# Designing a minibinder for the mitomycin resistance protein

The target was the mitomycin resistance protein from Burkholderiales.

Target sequence: MSIKPPEKATRALECRSLEQIPNIGYALAADLRSIGIQWPADLIGRNAFALYLMLCKHTGVLQDPSVLDTFLAAVDFMSGSPAAPWWHYTAIRKEKYGQALQTLIDDDRSAPHRVEEAFAMYGP

Starting binder sequence: SELTEAEAEEAIKRFKELVENGASDEEIREVQEIVKDYFDRNPNDPLLEKYKKSGFRIADNFDEFF

Predicted starting complex, target first:
């Protein structure tokens, strides 16, 4: 019936593909590849909010905030943290990026040129 | 006694509320399983595409961690 993802890694050193990173399935792995993240090691040292904005720019759609939570978890895991579900990062995301993210959401409805300016600031 | 599409969408909204309010893993996993079971039984439901396009995580990677 459905295609099952590969077995999840328990440590960063075991990851050979993006799909082995906890919380990352086929759709988000393809998304990461589309913005230049080919391999798990490419996440080491990356800024999760910048990756989130690169994806929003690439797709032309402001992604759900849970994608940012997932990128926070993925960067942490590749940096050596234990596997944890992405919703353990929601509180951190709200603390660090909640205001910036809310501004983007509001501007997307009323002033989309400001969203483009934010994308330019965080792009590689 | 399968969920209707409307009940499945209510479960998704409940999941988002639980996450945003810092509910326990147990509460979140219970609702996540309800949503996952719905999509496993209804893989062509347009609700799935709606949430995949937005990047919402609940429908995309349930098996990946649990």
């Amino acid at each position: 019936m459905s295609i099952k993802p590969p077995e999840k890694a328990t440590r960063a050193l075991e990851c050979r593909s993006l799909e082995q990173i906890p919380n990352i399935g086929y759709a988000l792995a393809a998304d990461l590849r589309s913005i230049g993240i080919q391999w798990p090691a490419d996440l080491i040292g990356r800024n999760a909010f910048a990756l989130y904005l690169m994806l929003c720019k690439h797709t032309g759609v402001l992604q759900d905030p849970s994608v940012l939570d997932t990128f926070l978890a993925a960067v942490d895991f590749m940096s050596g943290s234990p596997a944890a579900p992405w919703w353990h990062y929601t509180a951190i995301r709200k603390e660090k990026y909640g205001q910036a993210l809310q501004t983007l959401i509001d501007d997307d409805r009323s002033a989309p040129h400001r969203v483009e300016e934010a994308f330019a600031m965080y792009g590689p | 006694s399968e969920l209707t599409e409307a009940e499945a969408e209510e479960a998704i909204k409940r999941f988002k509320e639980l996450v945003e309010n810092g509910a326990s893993d147990e509460e979140i996993r219970e609702v996540q399983e309800i949503v996952k079971d719905y999509f496993d039984r209804n893989p062509n439901d347009p609700l799935l595409e709606k949430y995949k396009k937005s990047g919402f995580r609940i429908a995309d990677n349930f098996d990946e961690f649990f």

Every structure and outcome described here was computed, and none was measured.

## Round 1: R29P/E64Q/F65L/F66Y

The predicted effect of R29P/E64Q/F65L/F66Y was much weaker binding. In the starting binder, R29 lay against target W87, E64 formed a salt bridge with target K8, and F65 rested on target A84 and P85, while F66 had no consistent partner. The variant could not be placed reliably on the target. Proline may have disrupted the binder's second helix, but no single swap could be blamed. The starting sequence remained the working design.

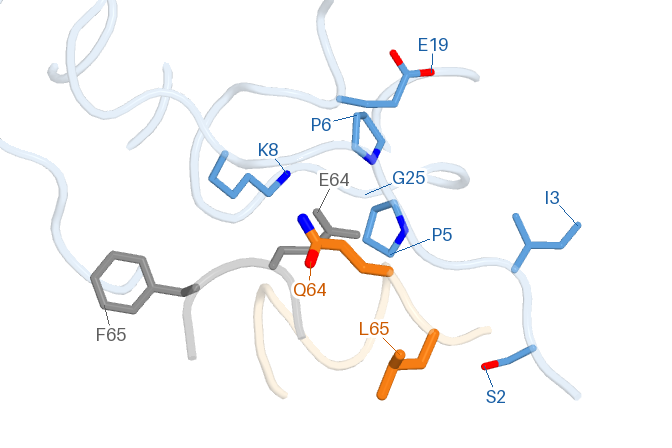
E64Q and F65L near target residues including I3, P5 and K8, with the variant overlaid on the earlier pose (old side chains gray, new ones orange, target residues blue). Each close-up shows one of several predicted models, with close polar atoms joined by dashes; a bond that most other predictions lack is treated as absent in the text.

## Round 2: K52R/F56Y/N61L/D63F

When K52R/F56Y/N61L/D63F went into the binder, predicted affinity rose, and all four swaps were carried forward. Binder N61 had touched target N23 and G25, hydrogen bonding to the N23 backbone. L61 instead settled against target S66 and W86, with a backbone hydrogen bond to the tryptophan. Binder Y56 lay against target D64 as F56 had, and positions 52 and 63 made no steady contact before or after.

Elsewhere, binder R57 gained a salt bridge to target D31 and a hydrogen bond to target Q63, and binder D60 bonded to the backbone of target G25. Polar links from binder E20, S54 and R57 to target K94, D64 and N23, respectively, were lost. Leucine against an aromatic ring was a plausible source of the gain, though its contribution was not isolated.

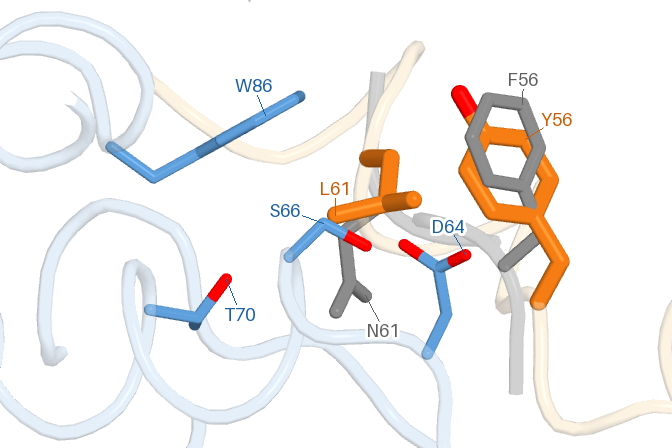
N61L and F56Y with target D64, S66, T70 and W86, the old binder overlaid on the new pose.

## Round 3: I28F/R29K/D60Y/F65I

Set against I28F/R29K/D60Y/F65I, the working design was predicted to be by far the better binder. Its I28 and R29 leaned on target W87, its D60 hydrogen bonded to the backbone of target G25 and L28, and its F65 covered target P22 and A83 through P85. The variant had no dependable bound arrangement. Crowding by the new rings at binder positions 28 and 60 was one possible cause.

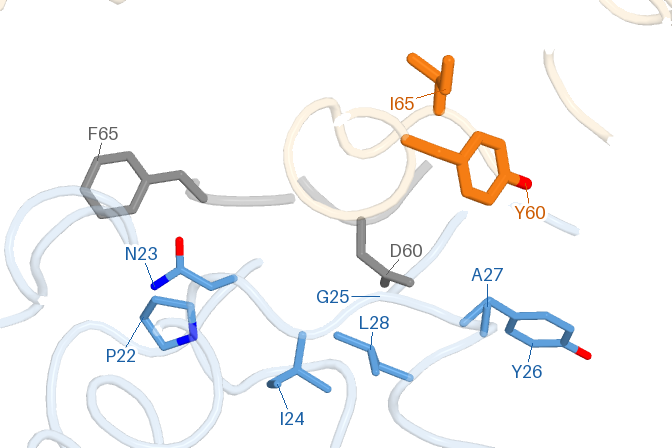
D60Y and F65I with target P22 through L28, the variant overlaid on the earlier pose.

## Round 4: K16E/L61K/E64K/F65E

The likely effect of K16E/L61K/E64K/F65E was a large loss of binding, and no trustworthy complex emerged. Binder K16 had paired with target D64, and binder E64 with target K8, so both reversals risked bringing like charges together. The other swaps put charges where binder L61 and F65 had met largely nonpolar surface, including target W86 and P85. Any of these could have contributed.

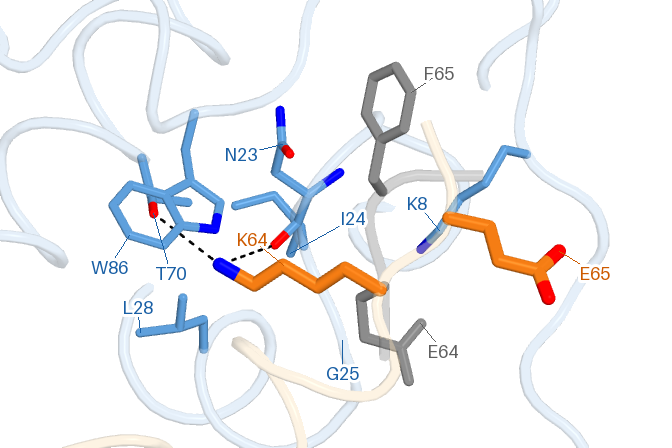
E64K and F65E with target residues including K8, N23, G25 and W86.

## Round 5: E20R

With E20R in the binder, predicted affinity fell. E20, on the binder's first helix, had made a salt bridge to target R93 and a backbone hydrogen bond to target K94. Arginine kept the backbone bond but lost the salt bridge, suggesting that this positively charged patch preferred an acidic partner.

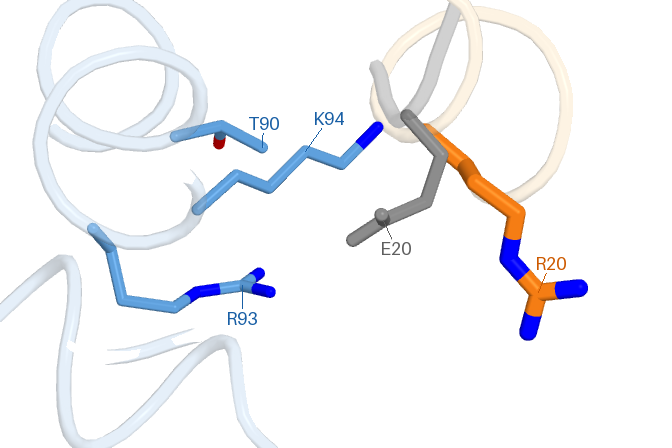
E20R beside target T90, R93 and K94.

## Round 6: I28E

I28E left the working design as the far better binder in the predictions. I28, on the binder's second helix, had sat against target W87, and the glutamate variant found no convincing placement. The probable reason was that a carboxylate is costly to withdraw from water and makes a poor substitute for hydrocarbon against an indole ring.

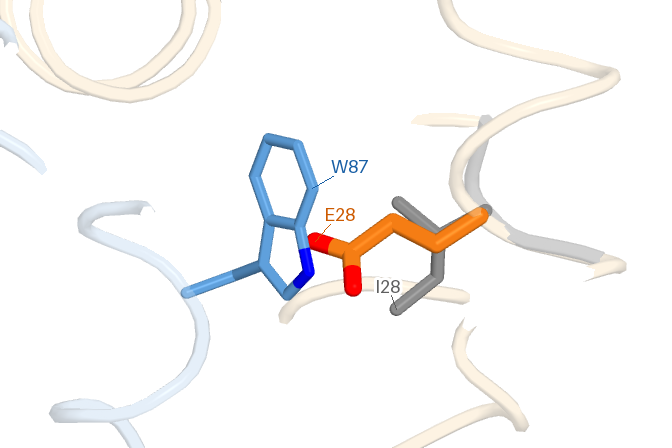
I28E beside target W87, the variant overlaid on the earlier pose.

## Round 7: L61M

The expected effect of L61M was weaker binding. At this site on the binder's fourth helix, methionine touched target S66 and W86 just as leucine had, and kept the backbone hydrogen bond to W86. The contacts did not explain the drop, although the more flexible methionine may have been costlier to hold in place.

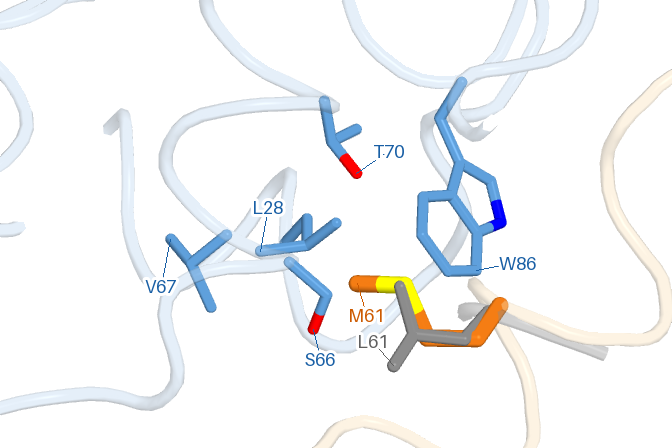
L61M among target L28, S66, V67, T70 and W86.

## Round 8: F66Q

When F66Q went in, computed affinity rose, and the swap joined the working design. The binder's last residue only grazed target K8, whether as phenylalanine or glutamine, so the contacts offered no clear explanation. A polar side chain may simply have suited the end of the chain better.

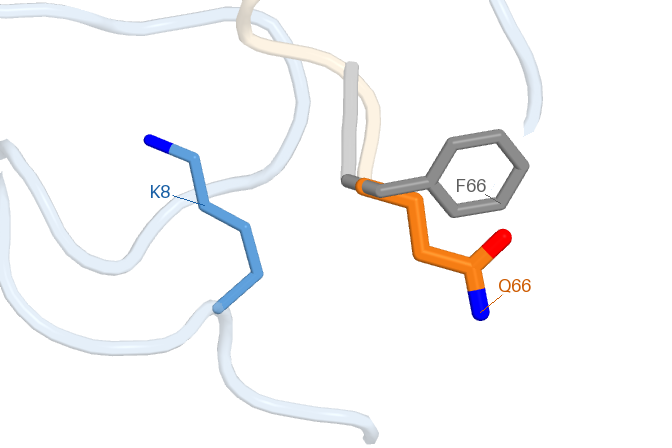
F66Q beside target K8.

## Round 9: D60Y

Against D60Y, the working design was expected to remain much the stronger binder. D60, on the binder's fourth helix, had nestled against target G25 and L28 and hydrogen bonded to their backbone. Aspartate suits such a site at the start of a target helix, where backbone NH groups need acceptors. Tyrosine, probably too bulky for that job, gave no reliable complex. This swap alone could have accounted for the loss in round 3, though that did not clear its companions.

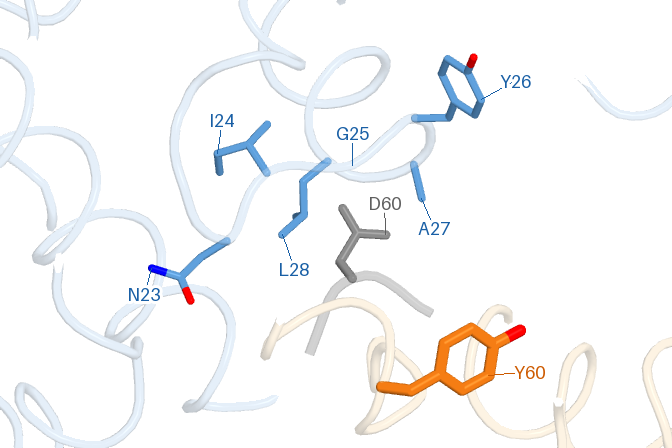
D60Y with target N23 through L28, the variant overlaid on the earlier pose.

## Round 10: F15Y

The modelled effect of F15Y was sharply weaker binding. F15, on the binder's first helix, had pressed against target W86 and W87. Tyrosine added only a hydroxyl, yet the variant could not be positioned with confidence. The site may have lacked either room or a hydrogen bond partner for that group.

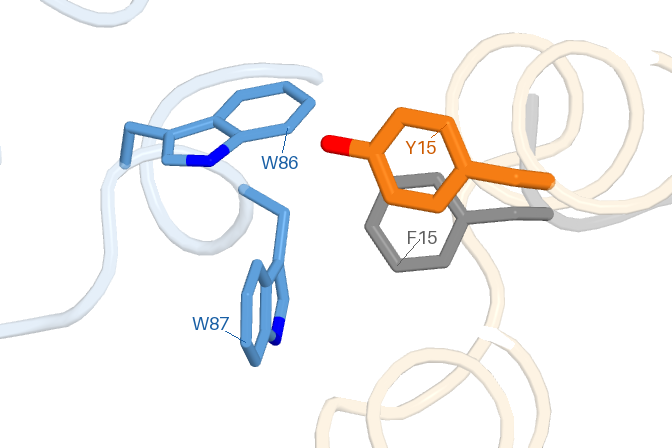
F15Y with target W86 and W87, the variant overlaid on the earlier pose.

## Round 11: F15R

Putting F15R into the binder made predicted affinity fall steeply. Arginine still reached target W86 but gave up phenylalanine's contact with W87. Together with the tyrosine result, this suggested that the tryptophan pair favored a closely fitting, wholly nonpolar partner here.

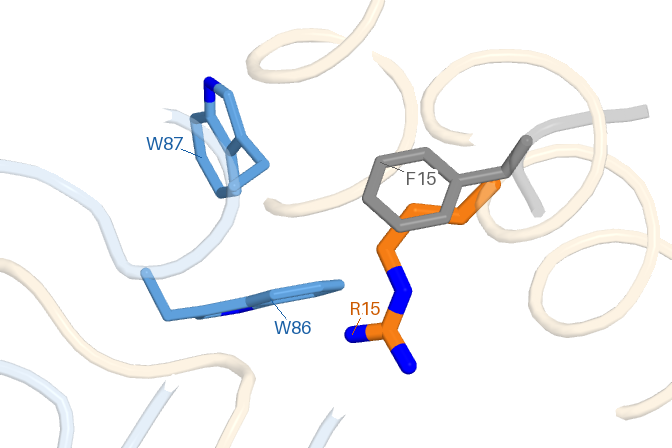
F15R with target W86 and W87.

## Round 12: V19M

Compared with V19M, the working design was predicted to bind far more strongly. V19, one turn along the binder helix from F15, had fitted against target W86, W87 and T90. Methionine yielded no credible bound structure. Since both side chains are nonpolar, the trouble was probably length or shape.

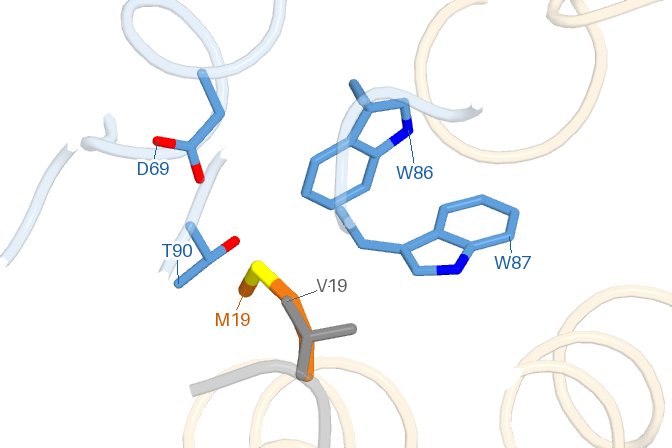
V19M among target D69, W86, W87 and T90.

## Round 13: V19A/R29N/L61S/F65N

The predicted result of V19A/R29N/L61S/F65N was much weaker binding. Binder A19 still met both target tryptophans but no longer reached T90, and binder N29 only brushed target W87. Binder S61 traded leucine's hold on target S66 and W86 for glancing contact with N23 and W86, while binder N65 left the target patch around P22 and P85.

Binder E64 also lost its salt bridge and backbone bond, and binder R57 its bond to target Q63, although binder E20 gained contact with target K94. The smaller side chains seemed to have thinned the interface broadly, with no one swap identifiable as the cause.

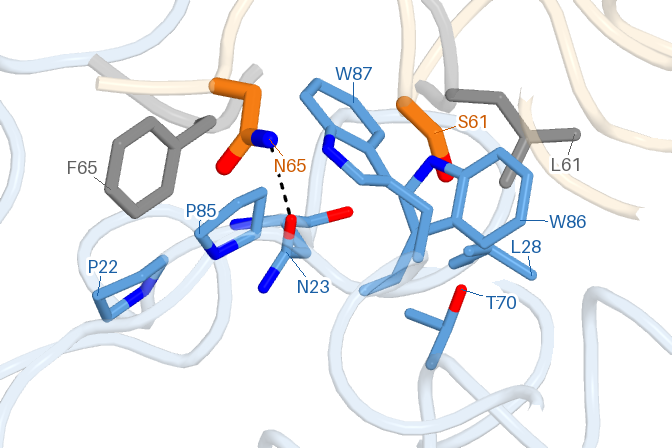
F65N and L61S with target residues including P22, N23, P85 and W86.

## Round 14: E64P

With E64P in the binder's tail, modelled affinity dropped. Glutamate had stretched along target N23, I24 and G25 and formed a salt bridge with K8. Proline retained the N23 contact and backbone hydrogen bond, but exchanged the rest for target P85 and W87. Binder F65 also lost touch with target N23. The new contacts apparently did not repay those lost.

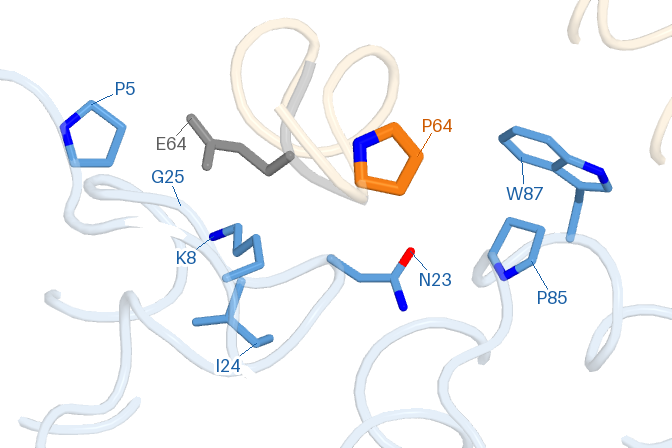
E64P with target residues including K8, N23, G25, P85 and W87.

## Round 15: R57P

R57P was predicted to outperform the working design by a wide margin, and it was carried forward. R57, in the loop before the binder's fourth helix, had touched target L28, with a salt bridge to D31 and a hydrogen bond to Q63. Proline surrendered those polar links and tucked against the target's nonpolar L28 and V67.

Binder R52, without a steady partner when it arrived in round 2, took over the salt bridge to target D31. It also lay against target A27 and hydrogen bonded to its backbone. The gain plausibly came from this division of labor, perhaps helped by proline stiffening the loop.

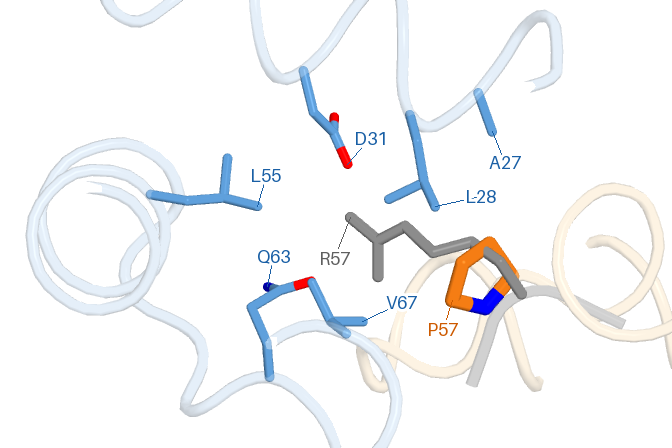
R57P with target residues including A27, L28, D31, Q63 and V67.

## Round 16: E20N/Y56L/E64D/F65L

The computed effect of E20N/Y56L/E64D/F65L was a large weakening of binding. Binder N20 hydrogen bonded to target K94 but lacked the salt bridge to R93. The shorter acid at binder position 64 lost target K8 and N23 through G25, merely skimming W87. Binder L65 kept target P22, A84 and P85 but missed N23 and A83, while binder L56 still met target D64. Several of these changes may have added up.

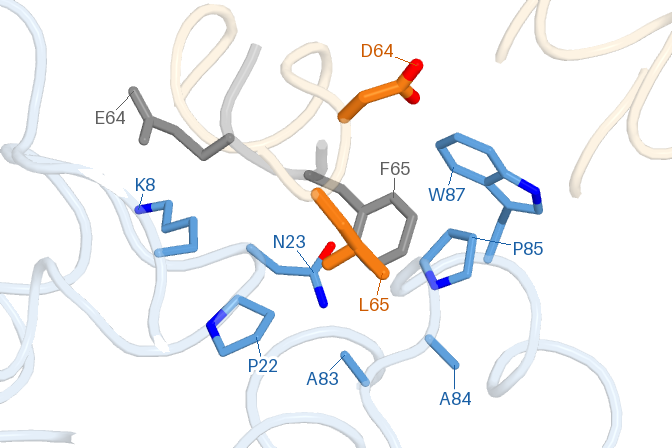
F65L and E64D with target residues including K8, P22, N23, A84 and P85.

## Round 17: Y56Q

When Y56Q entered the binder, expected affinity declined. Both side chains at this loop position rested against target D64, and the only contact lost was elsewhere, between binder Q66 and target K8. That left the cause unclear, though a broad, rigid ring may have supported the loop better.

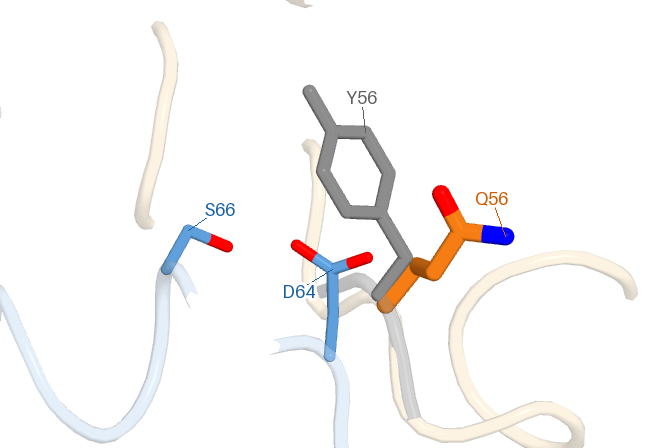
Y56Q beside target D64 and S66.

## Round 18: E64M

E64M roughly matched the working design in predicted binding and was not adopted. Methionine lost the salt bridge to target K8 but kept glutamate's other contacts, including the backbone bond to N23, and extended to target I3, P5 and Y26. Binder L48, A59 and F63 also met target I3, while binder Q66 let go of target K8. Added nonpolar contact appeared to offset the missing charge pair.

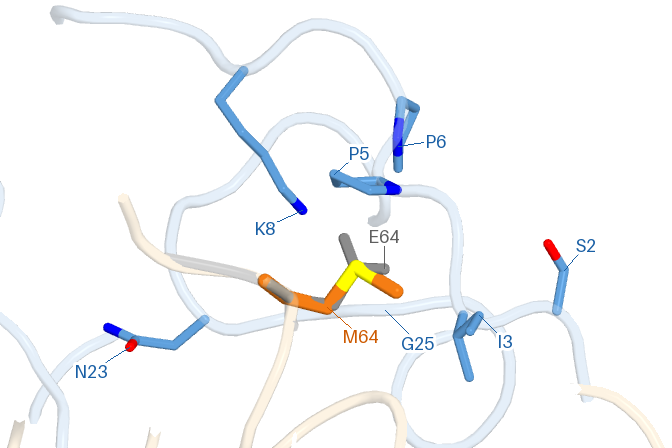
E64M with target residues including I3, P5, K8, N23 and G25.

## The final design and what the target favored

The best design was the one from round 15. It carried K52R/F56Y/R57P/N61L/D63F/F66Q and was predicted to bind far better than the start, through a confidently modelled interface.

Final binder sequence: SELTEAEAEEAIKRFKELVENGASDEEIREVQEIVKDYFDRNPNDPLLEKYRKSGYPIADLFFEFQ

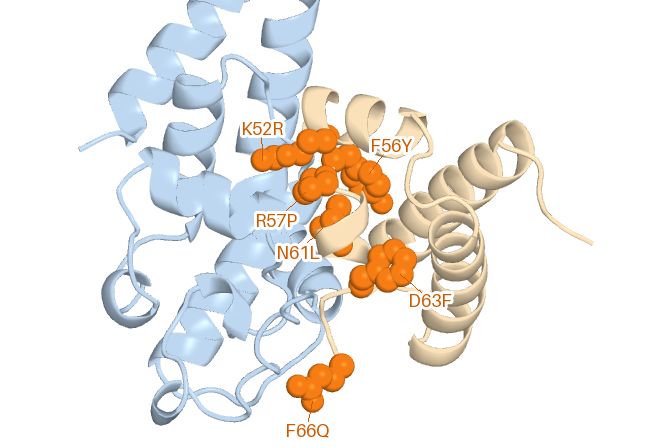
The whole final complex, with the target pale blue, the binder pale orange and side chains that differ from the start as orange spheres.

The predictions favored closely fitted nonpolar side chains around target W86 and W87, supplied by binder F15, V19, I28 and L61. Every single swap tried at these positions lost ground, even conservative ones.

Around the target helix beginning at Y26, they favored a small hydrogen bond acceptor at binder D60, a compact P57 against target L28 and V67, and a positive R52 facing target D31. Binder E20 supplied a useful negative charge opposite target R93, and binder K16 paired with target D64, although K16 was never changed alone. Tyrosine was preferred to glutamine at binder position 56.

In the binder's tail, position 64 seemed to need reach more than charge, since glutamate and methionine both spanned target K8 and N23 through G25. Binder F65 covered the target patch around P22 and P85, though it too was changed only in combination, and polar glutamine beat phenylalanine at position 66. Above all, the predictions argued against placing charged or polar groups at binder positions 15 and 28, adding bulk at 19 or 60, and shrinking several interface side chains at once.